# Nanobody variants against a toxin from Pseudomonadota

The starting design was a 123-residue nanobody (VHH) that sat against a mostly helical face of a toxin from Pseudomonadota, using all three CDR loops and part of its framework. All structures and binding outcomes described here were predicted by computer, and none came from an assay.

Target sequence, possibly one domain of the toxin: MSYKLTRKAEDDIIDIYLQGHTLFGENQAERYHRGMEEAFRFLSDEPRAARERTEINPPVRVHPYGSHIIIYMIDPADDILILRVRHSREDWHNSPL

Starting design: QLQLVESGGGLVQPGGSLRLSCEASGFAVSTNYMGWYRQAPGKQRELVAFIRTNGKTDYADSVKGRFTISRDNAKNTVYLQMNSLRPEDTAIYYCAKLESEYYGGILIIEFYWGKGTPVTVSS

Predicted structure:
């Protein structure tokens, strides 16, 4: 099982990490980053843990992590693609990607 | 070889201003996340400002409204304009370049720091 990140997801993760530094300091930013990686691994092992949200266009799957949501899809090879990591308070439902 | 060289630090009175410069070589500042850290004696370093590849900036609350990060892509230089300086701004200020890489399926995030430039705000 594996996961891949889109370029946008990479930028989301970097931005979260840097904002974590400014808000909570290096140690907490690092712990949050590692926990997010563990969430990605969990999803790669359980790709269908979240239902597909067909009310969103295009349909995606969403998984909460901390103050964020992980937006992903399952690719044809049954691996996961992490599309975005958005703050849970953003208007991600109307603009998920 | 990557290199970051900070300058512009010094001794300034409270309420004064300084402009720090960070000249980069070996990479383009325009395509990298760049930031300024500071570290006072006996304290952890803190990220006070950063600028994204798209030019958007962000600041720690302690400096918001007083400090401005900017860059000059033609000079490959990042700046920190520090206004209304306070004694608690006393620290060594480091320019930093963020680096990220996939390794073993993990996104690894590291920083490269410059040598630092000391700033002292004192009467």
């Amino acid at each position: 099982m594996s996961y891949k990140l889109t370029r946008k997801a990479e930028d989301d993760i970097i931005d979260i990490y840097l904002q974590g530094h400014t808000l909570f300091g290096e140690n907490q930013a690092e712990r949050y980053h590692r926990g997010m990686e563990e969430a990605f691994r969990f999803l790669s092992d359980e790709p269908r843990a979240a239902r597909e949200r067909t009310e969103i266009n295009p349909p995606v799957r969403v998984h909460p992590y901390g103050s964020h949501i992980i937006i992903y899809m399952i690719d044809p090879a049954d691996d996961i693609l992490i599309l975005r990591v958005r703050h849970s308070r953003e208007d991600w439902h109307n603009s998920p990607l | 070889q990557l290199q970051l060289v900070e300058s512009g630090g010094g001794l300034v009175q409270p309420g004064g201003s300084l402009r720090l410069s960070c000249e980069a070589s070996g990479f383009a500042v325009s395509t990298n996340y760049m930031g300024w850290y500071r570290q006072a004696p006996g304290k952890q370093r803190e990220l006070v400002a950063f600028i994204r590849t798209n030019g958007k900036t962000d600041y720690a609350d302690s400096v918001k409204g007083r400090f401005t990060i900017s860059r000059d892509n033609a000079k490959n230089t990042v700046y920190l304009q520090m206004n209304s300086l306070r004694p608690e701004d006393t620290a060594i200020y480091y320019c930093a370049k963020l680096e990220s890489e996939y390794y073993g399926g993990i996104l690894i995030i590291e920083f490269y720091w410059g040598k630092g430039t000391p700033v002292t705000v004192s009467s």

Numbering is sequential along each chain and follows no antibody scheme. Residues belong to the binder unless marked as the target's.

Target Ile14, Tyr17 and Leu18 formed a hydrophobic patch, covered between them by binder Tyr33 (CDR1), Leu47 (framework), Phe50 (CDR2), and Leu98, Ile109 and Phe111 (CDR3). Beside it, in CDR2, Arg52 formed a salt bridge with target Asp15 and Asp58 hydrogen-bonded to target Gln19. Framework Arg45 paired with target Glu26. The middle of CDR3 reached target Leu5, Glu10, Ile13 and Glu37, with backbone hydrogen bonds from binder Gly105 to target Tyr3 and from binder Leu107 to target His33. Each variant was built on and compared with the best design so far, called the working design.

1. The p.Asp58Glu + p.Ser100Glu + p.Tyr102His change seemed to hurt predicted binding. The longer Glu58 lost the hydrogen bond to target Gln19. Glu100 gained a salt bridge with target Arg7 and packing on target Ile14, but lay near the like charge of target Glu10. His102 traded packing against target Leu5 and Glu10 for a hydrogen bond to the latter, and Gly105 lost its backbone bond. The costs apparently outweighed the new contacts.

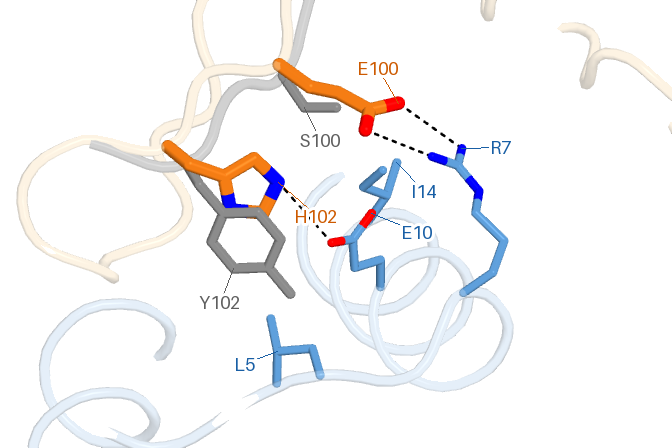
Close-up of p.Tyr102His + p.Ser100Glu, with old side chains in gray, new ones in orange, and target Leu5, Arg7, Glu10 and Ile14 in blue. These views use one predicted model apiece and draw its polar contacts as dashes; the discussion ignores those that don't recur across predictions.

2. The modelled effect of p.Tyr33Gly + p.Ile106Leu + p.Leu107Val was reduced target engagement. Glycine removed the ring that had covered target Ile14 and Leu18, and binder Leu98 lost its packing on the same pair. Leu106 still met target Glu37, while Val107 kept the backbone bond and exchanged target Leu5 for target Ile14. Uncovering the hydrophobic patch was the likeliest cost.

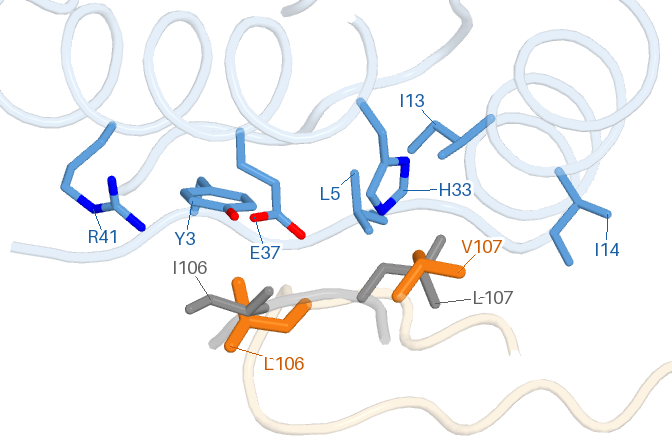
The p.Leu107Val + p.Ile106Leu replacements near target Leu5, Ile13, Ile14, His33 and Glu37.

3. In silico, the p.Arg52His + p.Leu107Trp + p.Ile109Met variant's affinity declined relative to the working design. Trp107 spread over more of the target and Met109 kept the contacts of isoleucine. However, His52 lost the salt bridge to target Asp15, which now lay close to the like charge of binder Asp58, and Tyr102 came off target Leu5. Extra packing probably could not compensate for the poorer charge pairing.

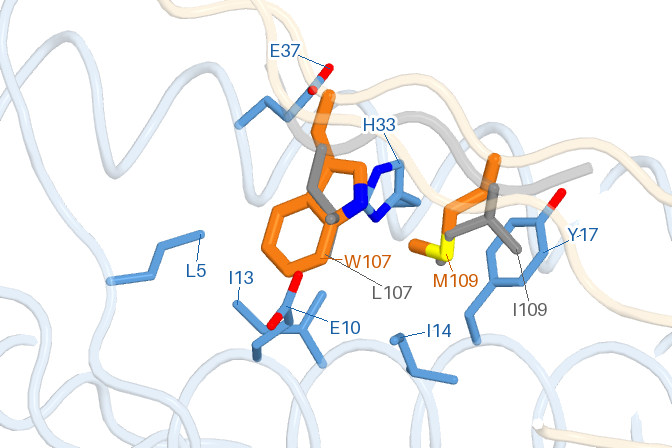
The p.Leu107Trp + p.Ile109Met replacements with target Leu5, Glu10, Ile13, Ile14, Tyr17, His33 and Glu37.

4. The p.Gly105Pro + p.Ile106Val variant was annotated as affinity-neutral in the prediction. Pro105 rested against target Tyr3 in place of the backbone hydrogen bond, the smaller Val106 only grazed target Glu37, and Leu107 picked up target Glu10. Gains and losses seemed to cancel, and the starting design remained the working design.

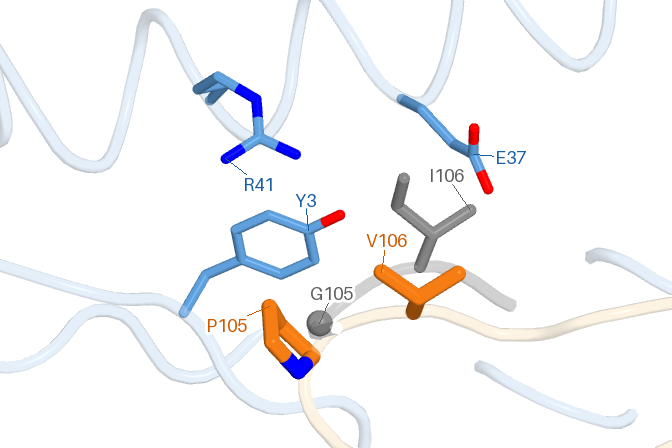
The p.Gly105Pro + p.Ile106Val replacements beside target Tyr3, Glu37 and Arg41.

5. The prediction flagged p.Tyr33Asn + p.Gly104Tyr as probably looser than the working design. Small, polar Asn33 scarcely reached target Ile14 and no longer covered target Leu18, while Tyr104 found no lasting partner. Lys56 gained a salt bridge with target Asp15, but Phe50 slipped off target Thr22. The result again suggested that position 33 needed bulk.

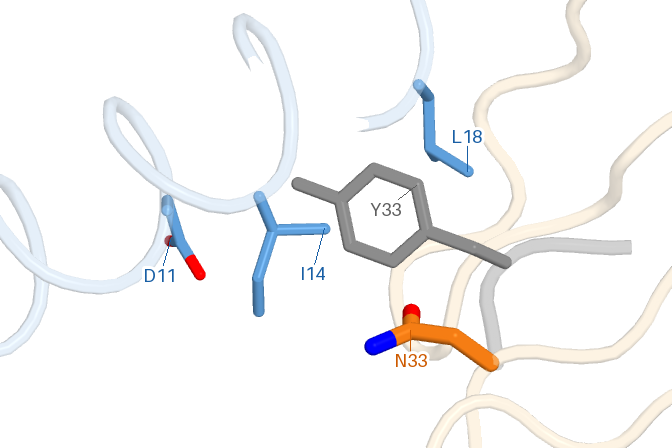
The p.Tyr33Asn replacement with target Asp11, Ile14 and Leu18.

6. The p.Tyr33Ser + p.Phe50Ile + p.Leu107Tyr change seemed to hurt predicted binding badly. No reliable pose emerged, so the new contacts could not be read. The variant removed two aromatic rings that had lain on target Leu18 and enlarged the side chain facing target Leu5 and Ile13. Any of these could have contributed.

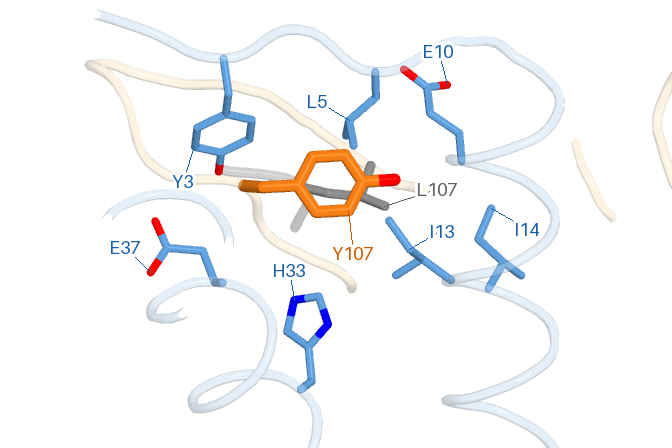
The p.Leu107Tyr replacement shown with target Leu5, Glu10, Ile13, His33 and Glu37.

7. The modelled effect of p.Tyr103Val + p.Ile106Val + p.Ile109Leu was improved target engagement, and all three replacements entered the working design. Position 103 made no stable contact before or after, Val106 stayed on target Glu37, and Leu109 kept target Ile14, Tyr17 and His33. Binder Leu98 gained target Tyr17, but Gly105 lost its backbone bond and Leu107 lost target Ile13. These contacts did not clearly explain the gain.

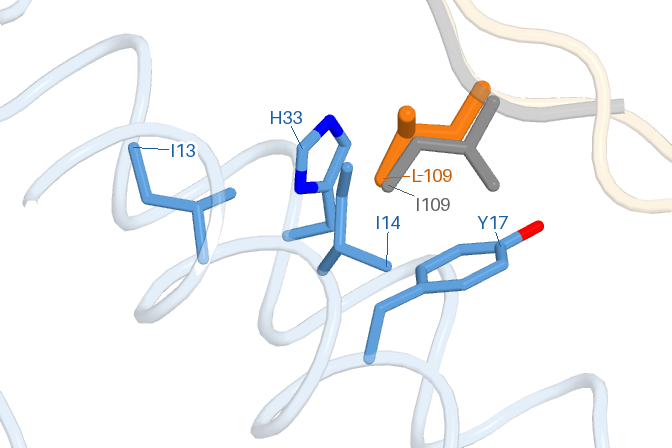
The p.Ile109Leu replacement among target Ile13, Ile14, Tyr17 and His33.

8. In silico, the p.Tyr33Met + p.Arg52Asn variant's affinity fell far below that of the working design. Met33 still covered target Ile14 and Leu18, while neutral Asn52 offered target Asp15 a hydrogen bond in place of a salt bridge. Losing the charge pair was a plausible cause, although the missing tyrosine ring and hydroxyl may also have mattered.

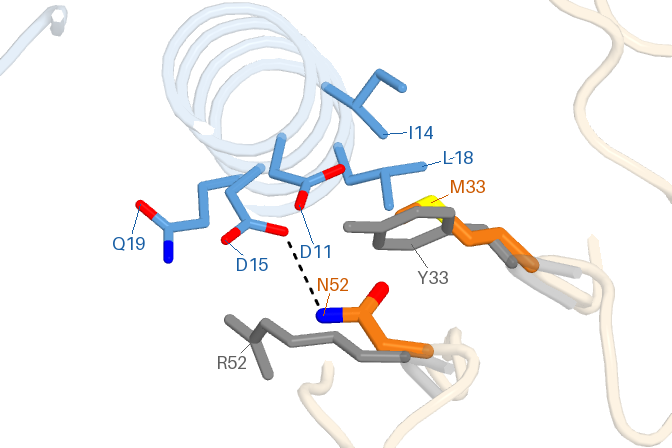
The p.Tyr33Met + p.Arg52Asn replacements with target Asp11, Ile14, Asp15, Leu18 and Gln19.

9. The p.Phe50Thr + p.Val106His + p.Leu109Val variant was annotated as strongly affinity-reducing in the prediction, and it could not be placed on the target with confidence. Phe50 had spanned target Leu18, Gln19 and Thr22, and binder Leu109 had lain against target Ile14, Tyr17 and His33. Shortening both may have left gaps in two parts of the interface. The role of His106 was unresolved.

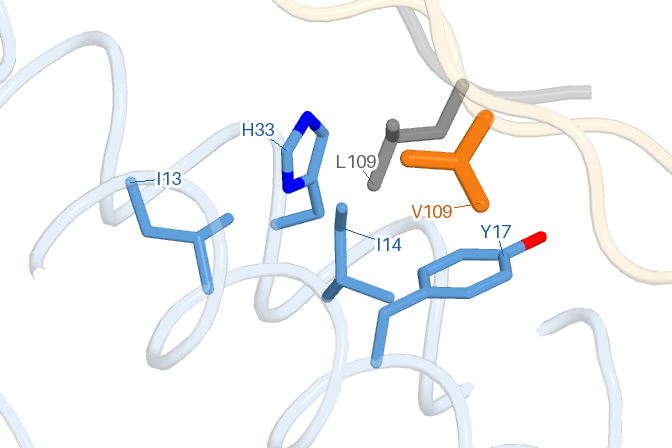
The p.Leu109Val replacement shown with target Ile13, Ile14, Tyr17 and His33.

10. The prediction flagged p.Ala28Thr + p.Tyr102Arg + p.Glu110Gly as probably tighter, and this variant became the working design. Arg102 stayed against target Leu5 but gave up tyrosine's packing and hydrogen bond with target Glu10, while Leu107 gained target Glu10 and Ile13. Binder position 28 remained out of contact, and position 110 only brushed target Tyr17 in either form. Adding a positive charge and removing a negative one may have suited this acidic face.

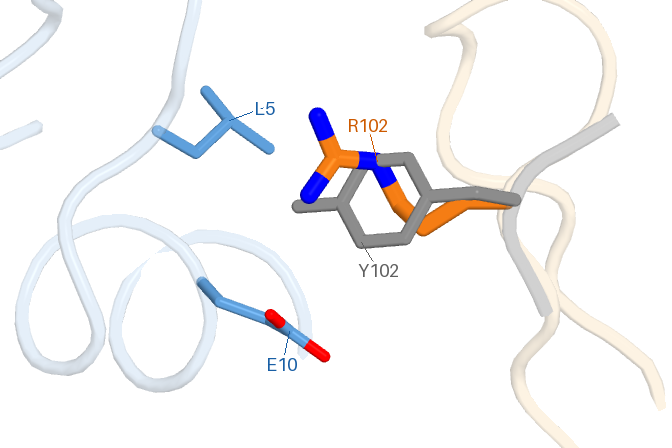
The p.Tyr102Arg replacement beside target Leu5 and Glu10.

11. The p.Leu98Phe + p.Ser100Ala + p.Val106Pro change seemed to hurt predicted binding severely. Phe98 added target Leu18 to its contacts, Ala100 settled on target Ile14, and Pro106 kept target Glu37. Elsewhere, Leu109 lost target Ile14, and Tyr33 lost a hydrogen bond that it made to target Asp11 in the working design. The larger ring may have crowded its neighbours, or proline may have strained the loop.

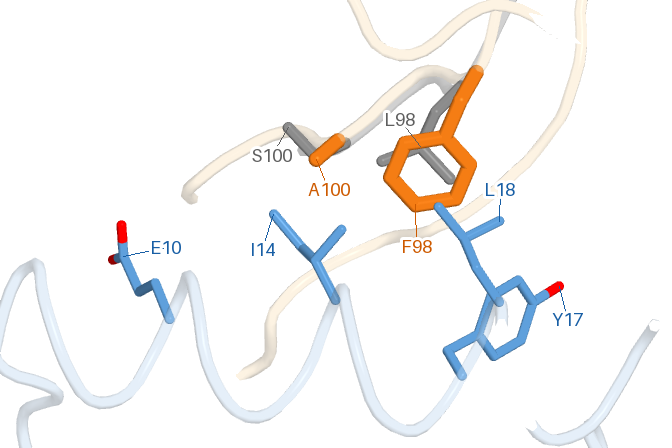
The p.Leu98Phe + p.Ser100Ala replacements with target Glu10, Ile14, Tyr17 and Leu18.

12. The modelled effect of p.Val106Asn + p.Phe111His was greatly reduced target engagement. Asn106 only skimmed target Glu37, where valine had packed, and His111 held target Tyr17 but lost target Leu18. Framework Tyr37 lost a hydrogen bond to target His21, although Gly105 regained its bond to target Tyr3. Polar side chains were probably poor substitutes at one or both of these packing positions.

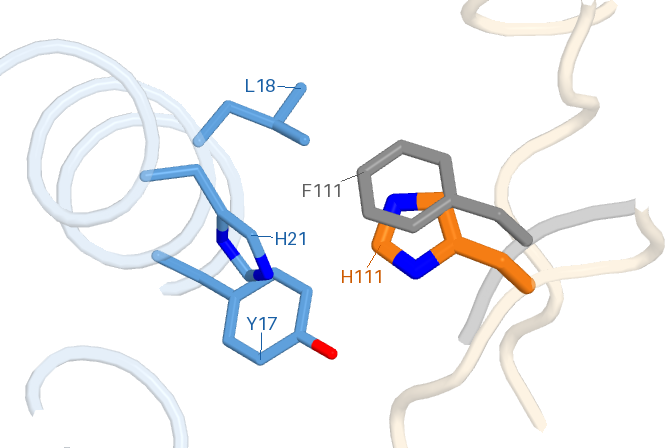
The p.Phe111His replacement near target Tyr17, Leu18 and His21.

13. In silico, the p.Leu98Tyr + p.Gly105Trp + p.Leu109Asn variant's affinity declined steeply, with no trustworthy pose. Both leucines had lain on target Ile14 and Tyr17, a surface likely to disfavor a polar amide and perhaps too confined for another ring. Trp105 also added considerable bulk where glycine had hardly met target Tyr3.

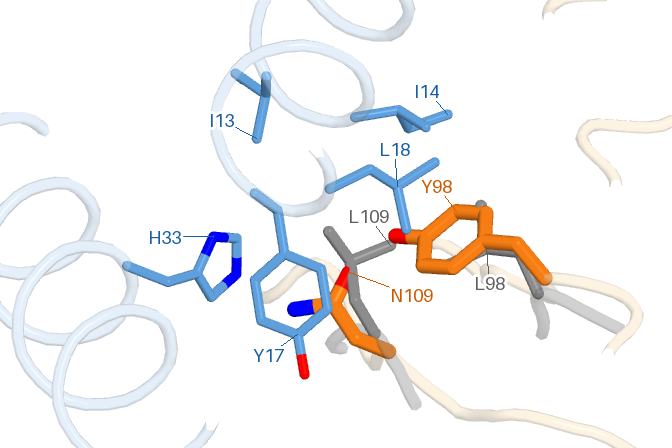
The p.Leu109Asn + p.Leu98Tyr replacements shown with target Ile13, Ile14, Tyr17, Leu18 and His33.

14. The p.Leu107Tyr + p.Gly110Leu variant was annotated as strongly affinity-reducing in the prediction, and its placement was uncertain. Leu107 had fitted against target Leu5, Glu10 and Ile13 while bonding through its backbone to target His33, whereas Gly110 had been peripheral. As in variant 6, tyrosine at 107 coincided with loss of a reliable pose, suggesting a poor fit, although neither variant isolated it.

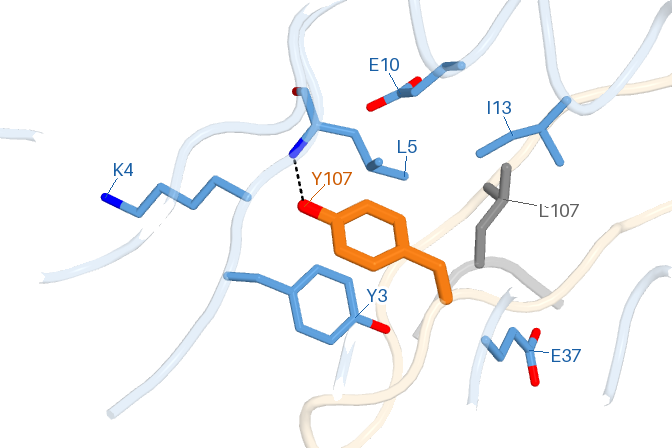
The p.Leu107Tyr replacement shown with target Tyr3, Lys4, Leu5, Glu10, Ile13 and Glu37.

15. The prediction flagged p.Lys56Gly + p.Gly105Pro as probably tighter, and both replacements were carried forward. Position 56 in CDR2 had no persistent contact in either form. Pro105 packed against target Tyr3 and may also have stiffened the loop. Unlike in the neutral variant 4, glycine here had no backbone bond to give up, which could explain the difference, though Gly56 may have contributed.

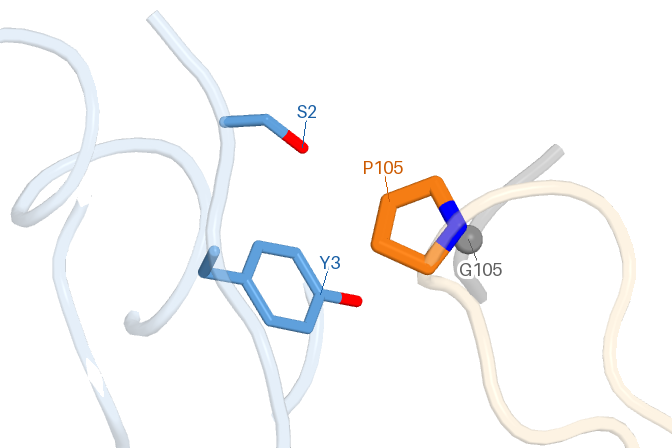
The p.Gly105Pro replacement beside target Ser2 and Tyr3.

16. The p.Asp58Glu + p.Arg102Tyr + p.Pro105Gly change seemed to hurt predicted binding. In the working design, Arg102 now formed a salt bridge with target Glu10, which tyrosine replaced with packing and a hydrogen bond. Glu58 again lost the bond to target Gln19, Gly105 made only a glancing contact with target Tyr3, and Leu107 came off target Glu10 and Ile13. Several losses probably added up.

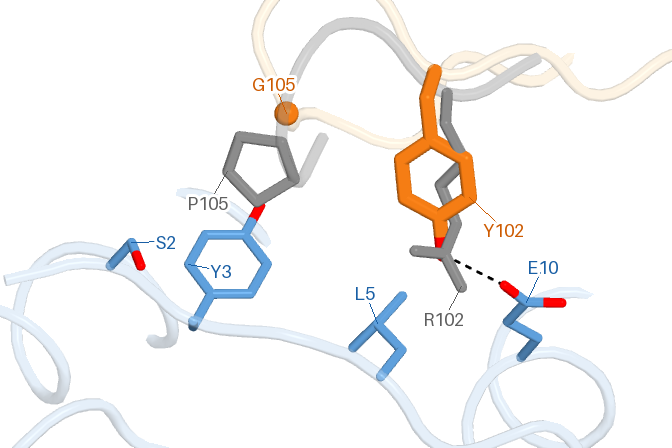
The p.Arg102Tyr + p.Pro105Gly replacements with target Ser2, Tyr3, Leu5 and Glu10.

17. The modelled effect of p.Phe50Tyr + p.Arg102Gly was reduced target engagement. Gly102 gave up both the packing on target Leu5 and the salt bridge with target Glu10. Tyr50 kept target Leu18 and Thr22 but lost target Gln19, as did binder Asp58. The added hydroxyl may have disturbed that corner, compounding the loss of arginine.

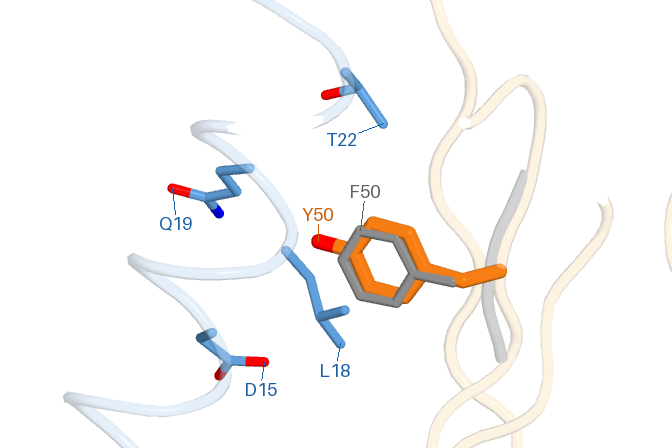
The p.Phe50Tyr replacement near target Asp15, Leu18, Gln19 and Thr22.

18. In silico, the p.Arg52Tyr + p.Arg102Trp + p.Phe111Leu variant's affinity declined sharply. Tyr52 and Trp102 both found packing, but the salt bridges to target Asp15 and Glu10 were gone. Binder Leu111 retained target His21 while losing target Tyr17 and Leu18, and binder Leu47 and Phe50 also lost contacts. The variant probably suffered in both charge pairing and hydrophobic cover.

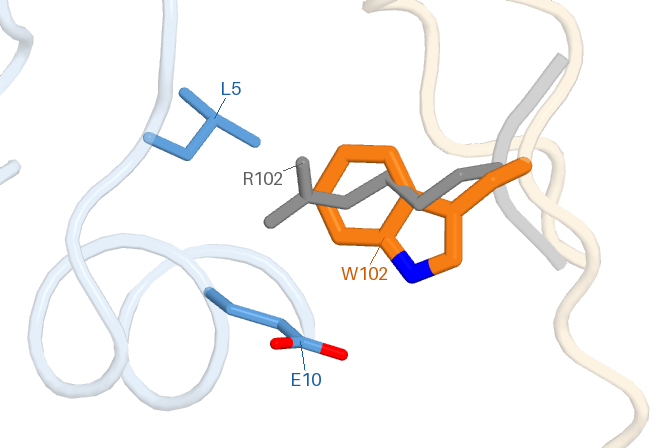
The p.Arg102Trp replacement beside target Leu5 and Glu10.

The best design overall was variant 15, which had a confidently modelled interface and was predicted to bind far better than the starting design. It carried p.Ala28Thr + p.Lys56Gly + p.Tyr102Arg + p.Tyr103Val + p.Gly105Pro + p.Ile106Val + p.Ile109Leu + p.Glu110Gly.

Final design: QLQLVESGGGLVQPGGSLRLSCEASGFTVSTNYMGWYRQAPGKQRELVAFIRTNGGTDYADSVKGRFTISRDNAKNTVYLQMNSLRPEDTAIYYCAKLESERVGPVLILGFYWGKGTPVTVSS

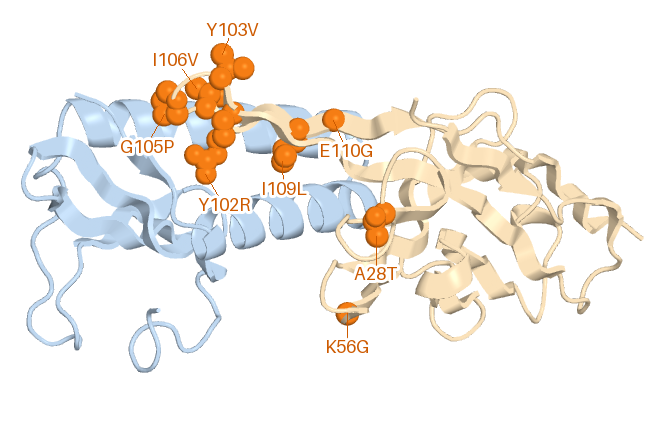
The whole final complex, with the target in pale blue, the binder in pale orange, and side chains that differ from the start as orange spheres.

The predictions favored a binder that kept target Ile14, Tyr17 and Leu18 under close hydrophobic cover. Aromatic Tyr33, Phe50 and Phe111 and aliphatic Leu47, Leu98 and Leu109 supplied it on the binder side. Around that patch they favored complementary charges and hydrogen bonds: Arg52 with target Asp15, Arg102 with target Glu10, the short Asp58 with target Gln19, Tyr33 with target Asp11, and Tyr37 with target His21. In the middle of CDR3 they favored compact nonpolar side chains, with Pro105 on target Tyr3, Val106 on target Glu37, and Leu107 on target Glu10 and Ile13, its backbone bonded to target His33.

The predictions argued against shrinking the rings at binder positions 33, 50 and 111, removing either arginine, lengthening Asp58, placing aromatic side chains at 98 or 107, and making 106 or 109 polar. More contacts alone did not ensure better predicted binding. Because every variant combined replacements, each single-position preference remained an inference.